A phenylalanine in a loop, just beyond a leucine-rich stretch of helix, marks the middle of this site on YceD, the large ribosomal RNA subunit accumulation protein of a BD1-7 clade bacterium. The binder is a 70-residue miniprotein with four helices. Every structure and outcome here comes from computation, and no affinity has been measured.

The target sequence is: MFDEPLPKHADVRKLASREASFVAKLDVTHLPRIDNIVLDGVQFVAIDLQFAIDDQRVKTIQGKINAKLQVECQRCMEPVAIDVHSDVNLAIVWDEEQAKKLRRDCDPLIVGEDELVNLNEVVEDELLLSVPFVSYHDPADCRGTQNYESLDPSSADKPAVEEETTNPFSVLASLKSGK

The starting binder is: LSSILRRAIRRIENMSPEEKEEVAKFLKEHKLEFSDEEFEKMMEVFEENPDNPAVLRLFMLVMFYRRYLQ

Predicted structure:
Amino acid sequence: MFDEPLPKHADVRKLASREASFVAKLDVTHLPRIDNIVLDGVQFVAIDLQFAIDDQRVKTIQGKINAKLQVECQRCMEPVAIDVHSDVNLAIVWDEEQAKKLRRDCDPLIVGEDELVNLNEVVEDELLLSVPFVSYHDPADCRGTQNYESLDPSSADKPAVEEETTNPFSVLASLKSGK
Amino acid sequence: LSSILRRAIRRIENMSPEEKEEVAKFLKEHKLEFSDEEFEKMMEVFEENPDNPAVLRLFMLVMFYRRYLQ
């Protein structure tokens, strides 16, 4: 089932020993930390993950994550679609000491004994690290390179769905106010 | 430093020249600057809350500033 969520309680070391693979296409609503940062609408994330043991006996997760996401153009403030791609190359390690010893081309995933992993959170981490900070339309297609016109008549009820701690500028403002 | 924050630093270092230029322009246009005292306070928040998407994205912006604009 390509539309089913990834396991939320995965034994990633057993998955690596079994050489398990996951091919999924998920609505962003399954990825709440991503859903929190994109605009409204139907958006999908394509996931292709392979668990394995590499030639150095390290248990790994390798693959690709691709998404077309709707974010705000930083010039005209209207929606723009961006393509986000992540090459996943994770090494399953026990602790920070092992993480520090990894070769440069691997990222650590620290998993304790008997710890179960939510694979949706792994995907979220990969995407969060890959989403650009600023996004713009092609200049030819962007109203911001021409006279910008507000669409206030949409009477868009912009729901206050953001919590204070999920807005990076709210976090920044709190820190700069200092006490 | 948690592993996700170290991963974030590597991703900043591996950004394309075009994206680096766009981020630098954004920071300069909005006059976003971070003092050493502010950085130290921010690091405490970053290390305690790396799962929060707003916190992680702010961390990456702050680390970009310190590496390329400071």

Each step makes substitutions in the template, the best binder so far, and is judged against it.

Problem 1. R10, in binder helix 1, forms a salt bridge with target D107 and hydrogen bonds to the backbone of target R104 and C106. E19, in helix 2, only grazes target P132 and F133. Briefly: what do R10I and E19K do to predicted binding?

Solution. They impair it. I10 hardly reaches D107, and K19 finds no lasting partner. The likely cost is at position 10, since isoleucine offers neither charge nor side-chain hydrogen bonds, though the substitutions are not tested apart.

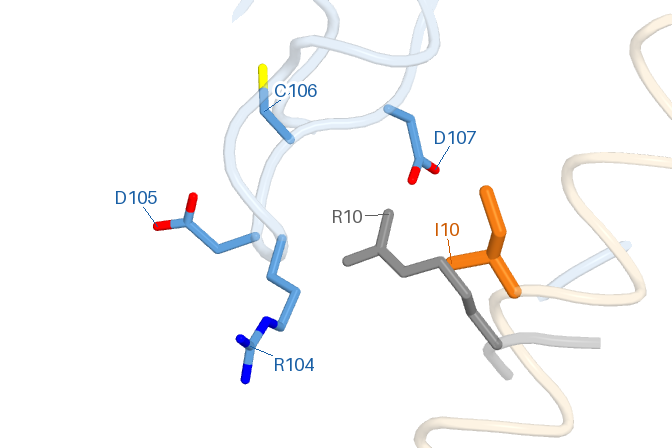
R10I beside target R104, C106 and D107, with the old side chain gray, the new one orange and target residues blue. Dashes in these pictures mark polar contacts in a single prediction; the text follows the consensus of the predictions, so the two can differ.

Problem 2. In binder helix 4, L58 rests against target V171 and L172, and L61 against target F133. Claim: the L58I, L61K variant is predicted to bind better than the template. Agree or disagree?

Solution. Disagree; it comes out about equal, and the template stays. The binder shifts on the target, yet both new residues keep the old partners. Isoleucine is still hydrophobic, and the carbon stem of lysine can plausibly stand in for leucine against a ring.

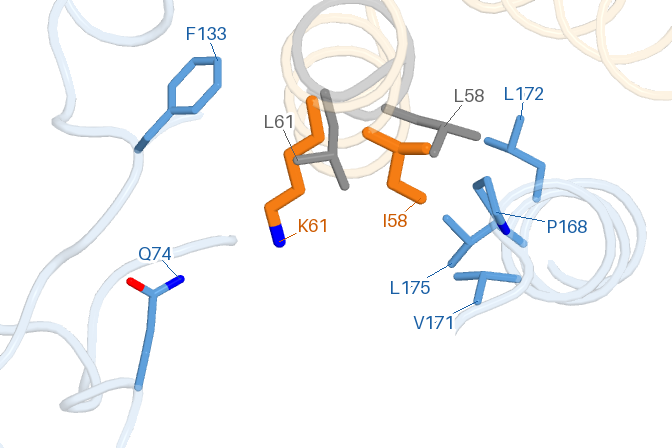
L58I and L61K with target F133, V171 and L172.

Problem 3. N14, in binder helix 1, has no steady partner, while the loop residue E33 hydrogen bonds through its backbone to target K176. Is the N14D, E33T variant predicted to be a poorer binder?

Solution. No, it is predicted to be a better one, and it becomes the template. D14 forms a salt bridge with target R104, and T33 keeps the backbone bond, which needs no particular side chain. The new charge pair is the likelier explanation, although both substitutions arrive together.

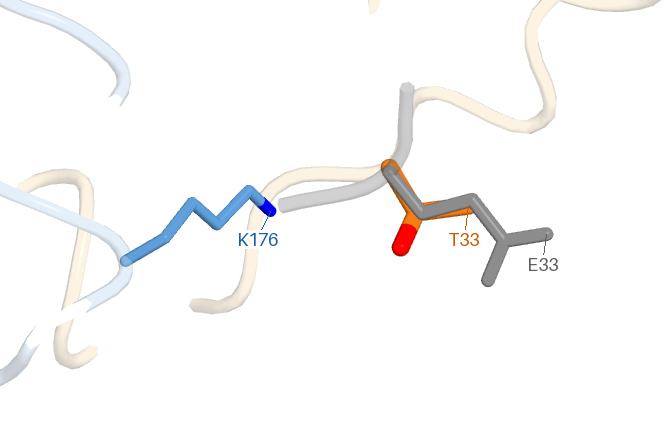
E33T beside target K176.

Problem 4. Binder D14 pairs with target R104. K41, in helix 3, lies against target L175, G178 and K179, and R57, in helix 4, hydrogen bonds to the backbone of target V131 and P132. Are D14N, K41E and R57K bad news for predicted binding?

Solution. Yes, it suffers. N14 and E41 make no steady contact, while K57 turns to target F133 and P168. Losing the R104 bridge and the hold on the target's tail could each contribute, as could the change at 57.

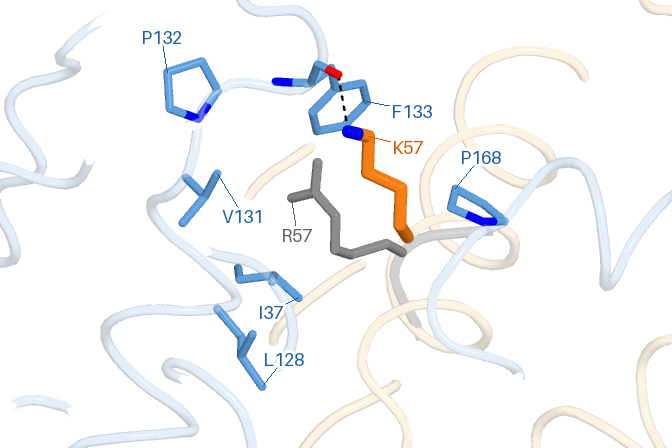
R57K with target V131, P132, F133 and P168.

Problem 5. In binder helix 2, K25 sits near the like charge of target R75, and F26 lies on target V134 and F169. L58 touches target V171, L172 and L175. Briefly: how do K25E, F26Y and L58M affect predicted binding?

Solution. They weaken it. E25 gains no steady partner, so reversing the charge buys no salt bridge. Y26 keeps V134 but loses F169, and M58 trades L175 for P168. Looser hydrophobic packing may be responsible, but no single substitution can be blamed.

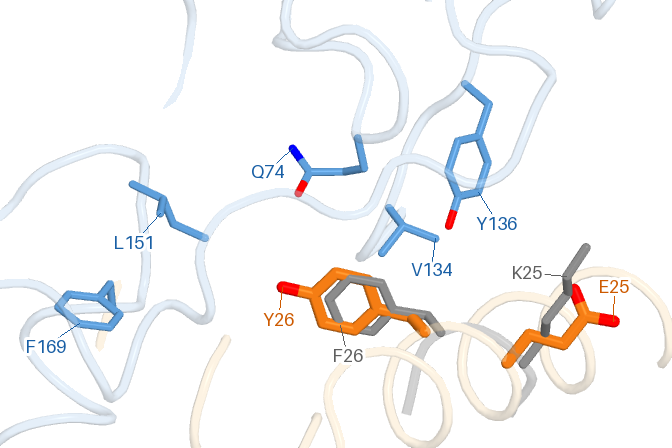
F26Y and K25E near target Q74, V134 and F169.

Problem 6. R7, in binder helix 1, forms salt bridges with target D107 and E126 and lies along P108 and L129. The binder's loop residue D51 only brushes target R33. Claim: R7M with D51E improves predicted binding. Agree or disagree?

Solution. Disagree; it is predicted to bind far worse. M7 still touches D107 and L129, and E51 gains a backbone hydrogen bond to R33. Methionine imitates the long stem of arginine without its charge, so the lost bridges probably explain much of the drop.

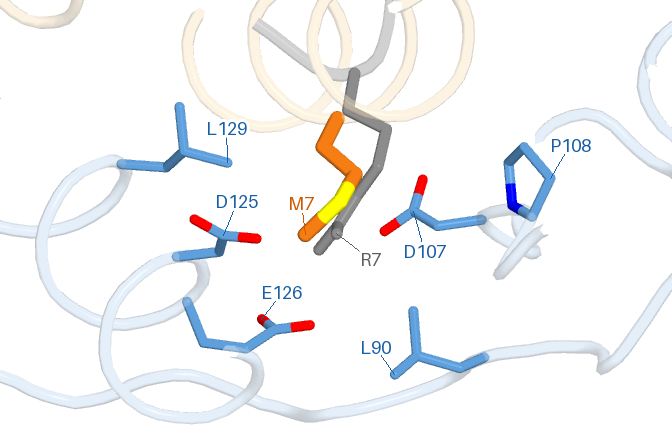
R7M among target D107, P108, E126 and L129.

Problem 7. I4, in binder helix 1, sits against target D125 and L129, and D51 is still at the fringe of target R33. Is the I4W, D51E variant a poorer binder in the model?

Solution. Yes, the model makes it poorer. W4 keeps the same partners and E51 scarcely meets R33, but binder R11 loses its hydrogen bond to target S130. The bulky ring may unsettle helix 1, though the direct contacts explain little and D51E may share the cost.

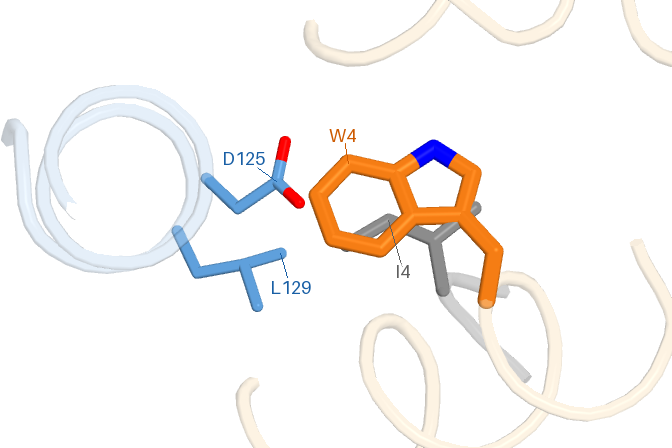
I4W against target D125 and L129.

Problem 8. Binder F26 covers target V134 and F169, V55 in helix 4 touches target V171, and R57 bonds to the backbone of target V131 and P132. Do F26L, V55A and R57K spell trouble for predicted binding?

Solution. Yes, it falls. L26 retains both partners, A55 loses V171, and K57 bonds to the backbone of target L128 and V131. Alanine seems too short to reach the target helix, and lysine may be an imperfect stand-in for the broad hydrogen-bonding tip of arginine.

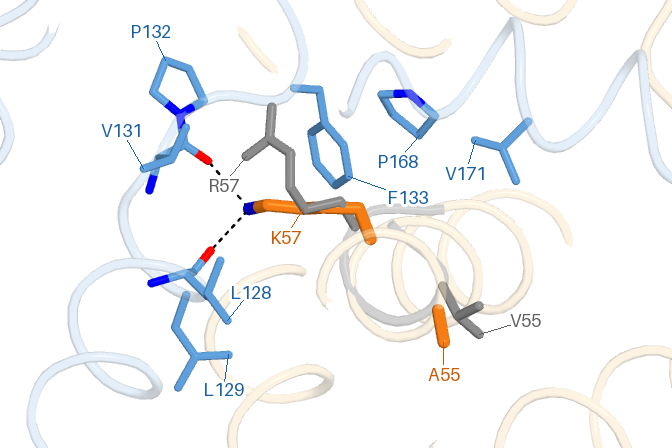
R57K and V55A with target L128, V131, P132 and V171.

Problem 9. E22, in binder helix 2, barely reaches target V134, while F26 lies on V134 and F169. E38, in helix 3, forms a salt bridge with target K176. Briefly: what is the predicted effect of E22D, F26L and E38M on binding?

Solution. They impair it. D22 touches target V134 and Y136, L26 keeps its partners, and M38 lies against target L172 and K176. The salt bridge is gone, as is the backbone bond from binder T33 to K176. The added packing apparently fails to compensate, and F26L may also cost something.

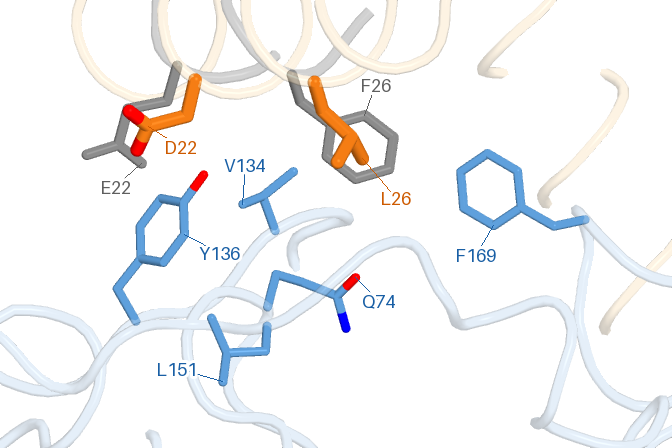
F26L and E22D near target V134, Y136 and F169.

Problem 10. E13, in binder helix 1, skims target R104, and L58 nestles against target V171, L172 and L175. Claim: the E13H, L58P variant is expected to bind better. Agree or disagree?

Solution. Disagree; it is expected to bind far worse. H13 has no steady partner. P58 keeps V171 and L172 but loses L175, and binder A54 and V55 lose packing too. Proline lacks the backbone NH that a helix needs, so distortion of helix 4 is the probable main cause.

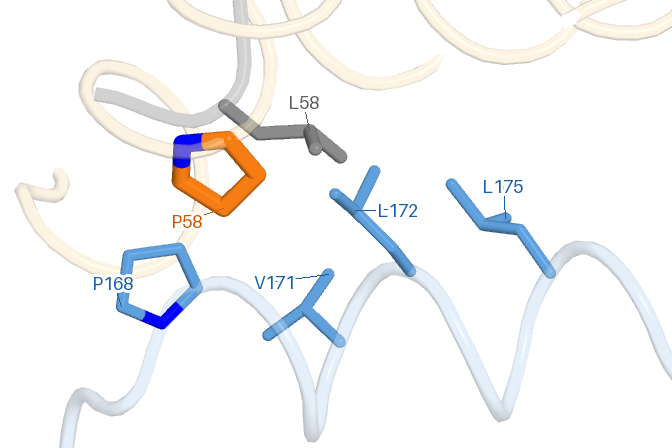
L58P facing target V171, L172 and L175.

Problem 11. Binder R7 bridges target D107 and E126, and E13 sits at the edge of target R104. Is the R7T, E13Y variant predicted to bind more poorly than the template?

Solution. Yes, more poorly. T7 touches D107 and target L129 without any salt bridge, and Y13 hardly meets R104. Threonine is polar and methionine is not, yet variants with either fall behind, which suggests that position 7 needs its positive charge.

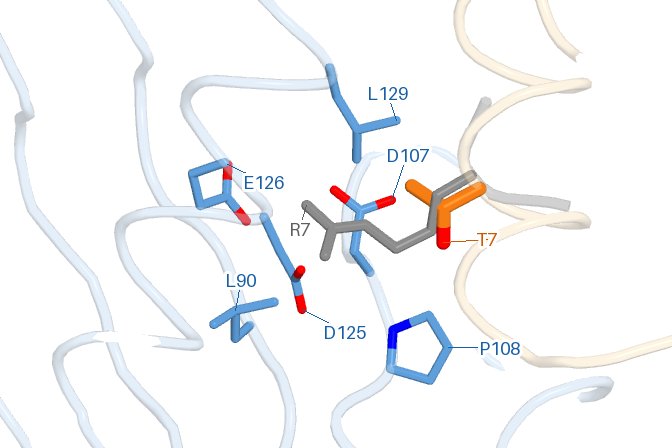
R7T among target D107, E126 and L129.

Problem 12. The binder's loop residue F34 rests on target L172, which L58 also touches along with V171 and L175. Are F34N and L58Y bad news for modelled binding?

Solution. Yes, it declines. N34 makes no steady contact, and Y58 holds only L172. Asparagine is a poor match for a leucine surface, and tyrosine may be too bulky for a place that suits leucine or isoleucine.

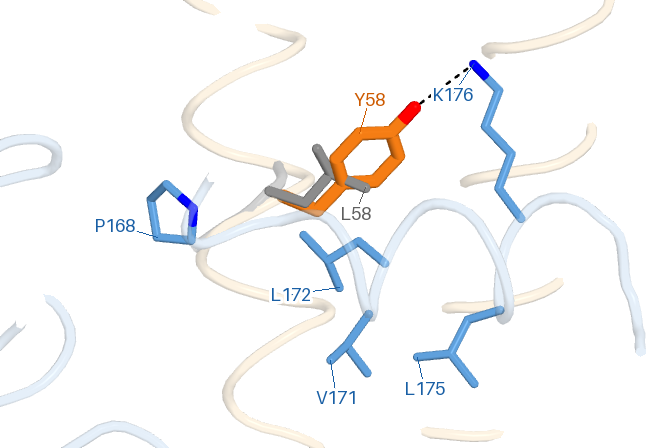
L58Y beside target V171, L172 and L175.

Problem 13. In the template, R10 pairs with target D107, E22 grazes target V134, and V55 touches target V171. Briefly: what do R10K, E22K and V55F do to predicted binding?

Solution. They improve it, and this variant becomes the template. K10 keeps the D107 bridge, lies against target R104 and hydrogen bonds to the backbone of R104 and C106. K22 stretches along target V134 and Y136, and F55 stays on V171. A retained charge at 10 and fuller packing at 22 and 55 may all help, but the credit cannot be divided.

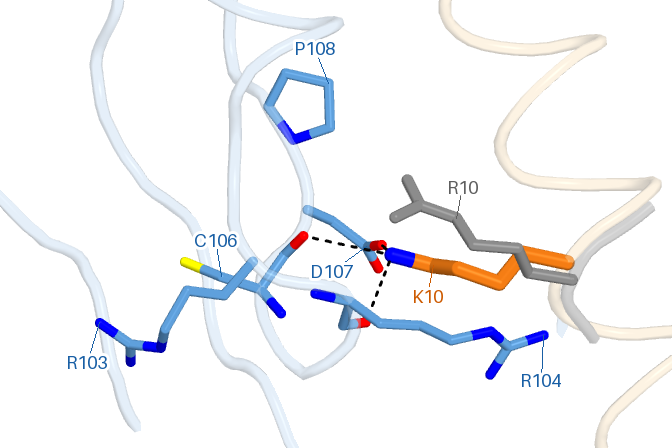
R10K with target R104, C106 and D107.

Problem 14. In binder helix 1, R6 forms a salt bridge with target E96. R11 bridges target D107 and E126, hydrogen bonds to S130 and lies on L129. Claim: the R6Y, R11I variant has stronger predicted binding. Agree or disagree?

Solution. Disagree; the prediction is far weaker. Y6 only brushes target E96 and K100, and I11 keeps just L129. Neutral side chains leave the target's acidic groups with fewer partners, which probably accounts for the loss.

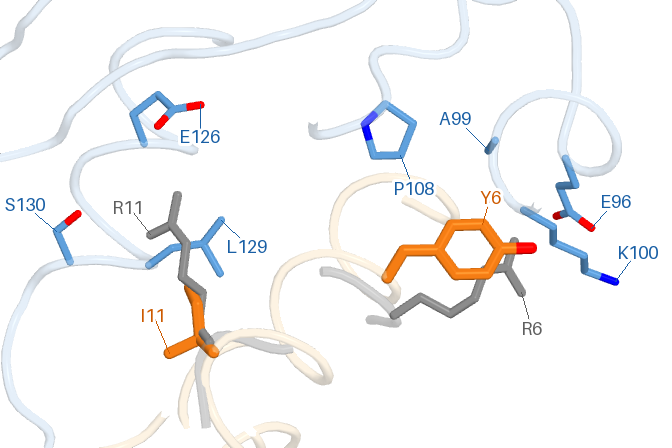
R11I and R6Y with target E96, E126, L129 and S130.

Problem 15. Binder I4 touches target D125 and L129, K25 has no steady partner, and R57 bonds to the backbone of target V131 and P132. Is the I4L, K25E, R57Q variant computed to be a poorer binder?

Solution. Yes, a far poorer one. L4 keeps the same contacts and E25 remains unpartnered, while Q57 gives up the backbone bonds and touches target P168 instead. Shorter, neutral glutamine is the leading suspect, although the charge reversal at 25 cannot be ruled out.

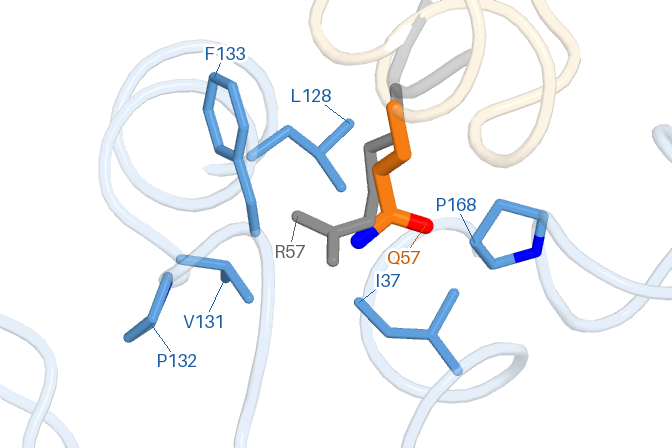
R57Q near target V131, P132 and P168.

Problem 16. Binder I4 lies on target D125 and L129, and F26 now meets target Q74, V134 and F169. Do I4L and F26Y spell trouble for predicted binding?

Solution. No, they are about neutral, and the template stays. L4 keeps its partners, and Y26 keeps its packing while adding a hydrogen bond to Q74. Tyrosine seems acceptable when the ring still reaches F169, as it does not in step 5. The added bond brings no evident gain, perhaps because it only replaces one to water.

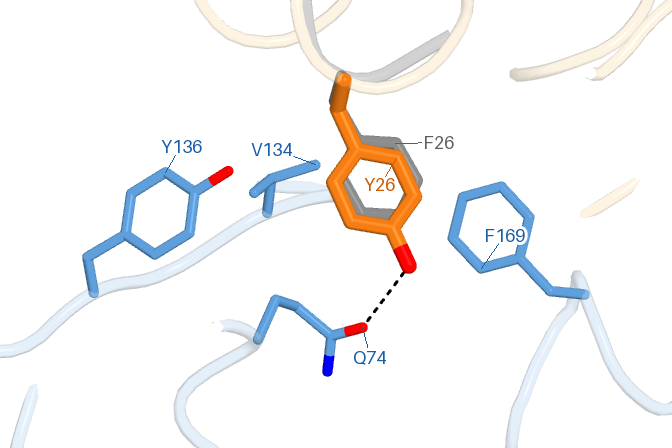
F26Y with target Q74, V134 and F169.

Problem 17. Binder I4 contacts target D125 and L129, and D51 barely reaches target R33. Briefly: how do I4L and D51N affect predicted binding?

Solution. They have essentially no effect. L4 packs as isoleucine does, and N51 stays at the margin of R33. The charge at 51 appears dispensable, and the repeated tolerance of I4L points to the other substitutions as the trouble in step 15.

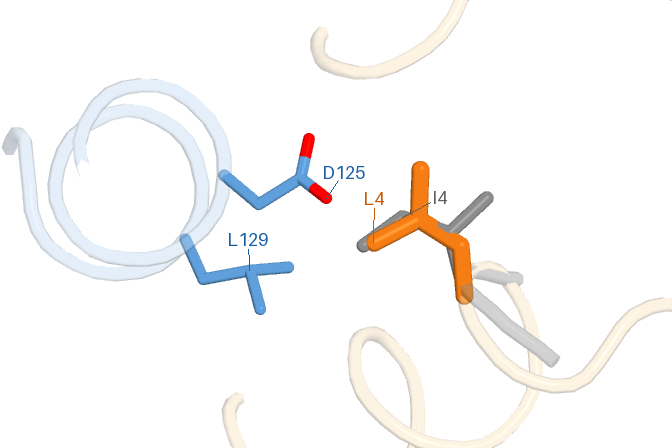
I4L against target D125 and L129.

The best design is the template from step 13, which carries R10K, N14D, E22K, E33T and V55F. It is predicted to bind better than the starting binder, and its interface is modelled with confidence.

Its sequence is: LSSILRRAIKRIEDMSPEEKEKVAKFLKEHKLTFSDEEFEKMMEVFEENPDNPAFLRLFMLVMFYRRYLQ

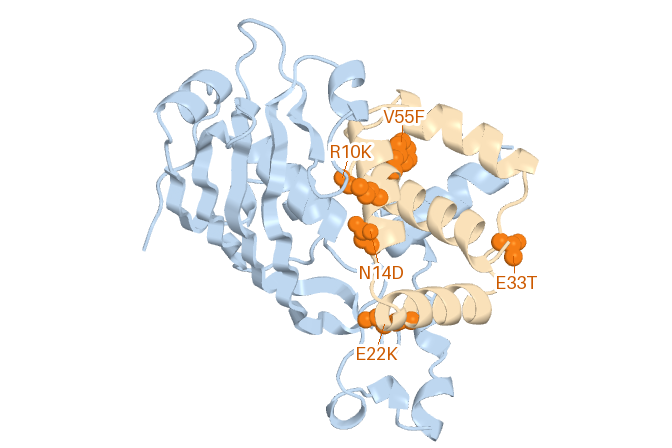
The whole final complex, with the target pale blue, the binder pale orange and the side chains that differ from the start as orange spheres.

The predictions favor a positively charged face on binder helix 1, with arginine at 6, 7 and 11 and lysine or arginine at 10, set against target E96, D107 and E126. Aspartate at 14 complements target R104, and glutamate at 38 and lysine at 41 hold the target's tail at K176 and K179. Arginine is preferred at 57, where it bonds to the backbone of target V131 and P132.

They also favor hydrophobic cover for the rest of the site: isoleucine or leucine at binder position 4 for target L129, an aromatic ring at 26 for V134 and F169, and phenylalanine at 34 and 55 with leucine at 58 for the helix bearing V171 and L172. Binder M15, V23 and M60 cover the central F133, though they are never varied.

Because the substitutions come in groups, each preference is an inference. The predictions argue against neutralizing the basic residues of helix 1, replacing R57, shrinking the side chains at 34 or 55, placing large rings at 4 or 58, and putting proline in the middle of helix 4.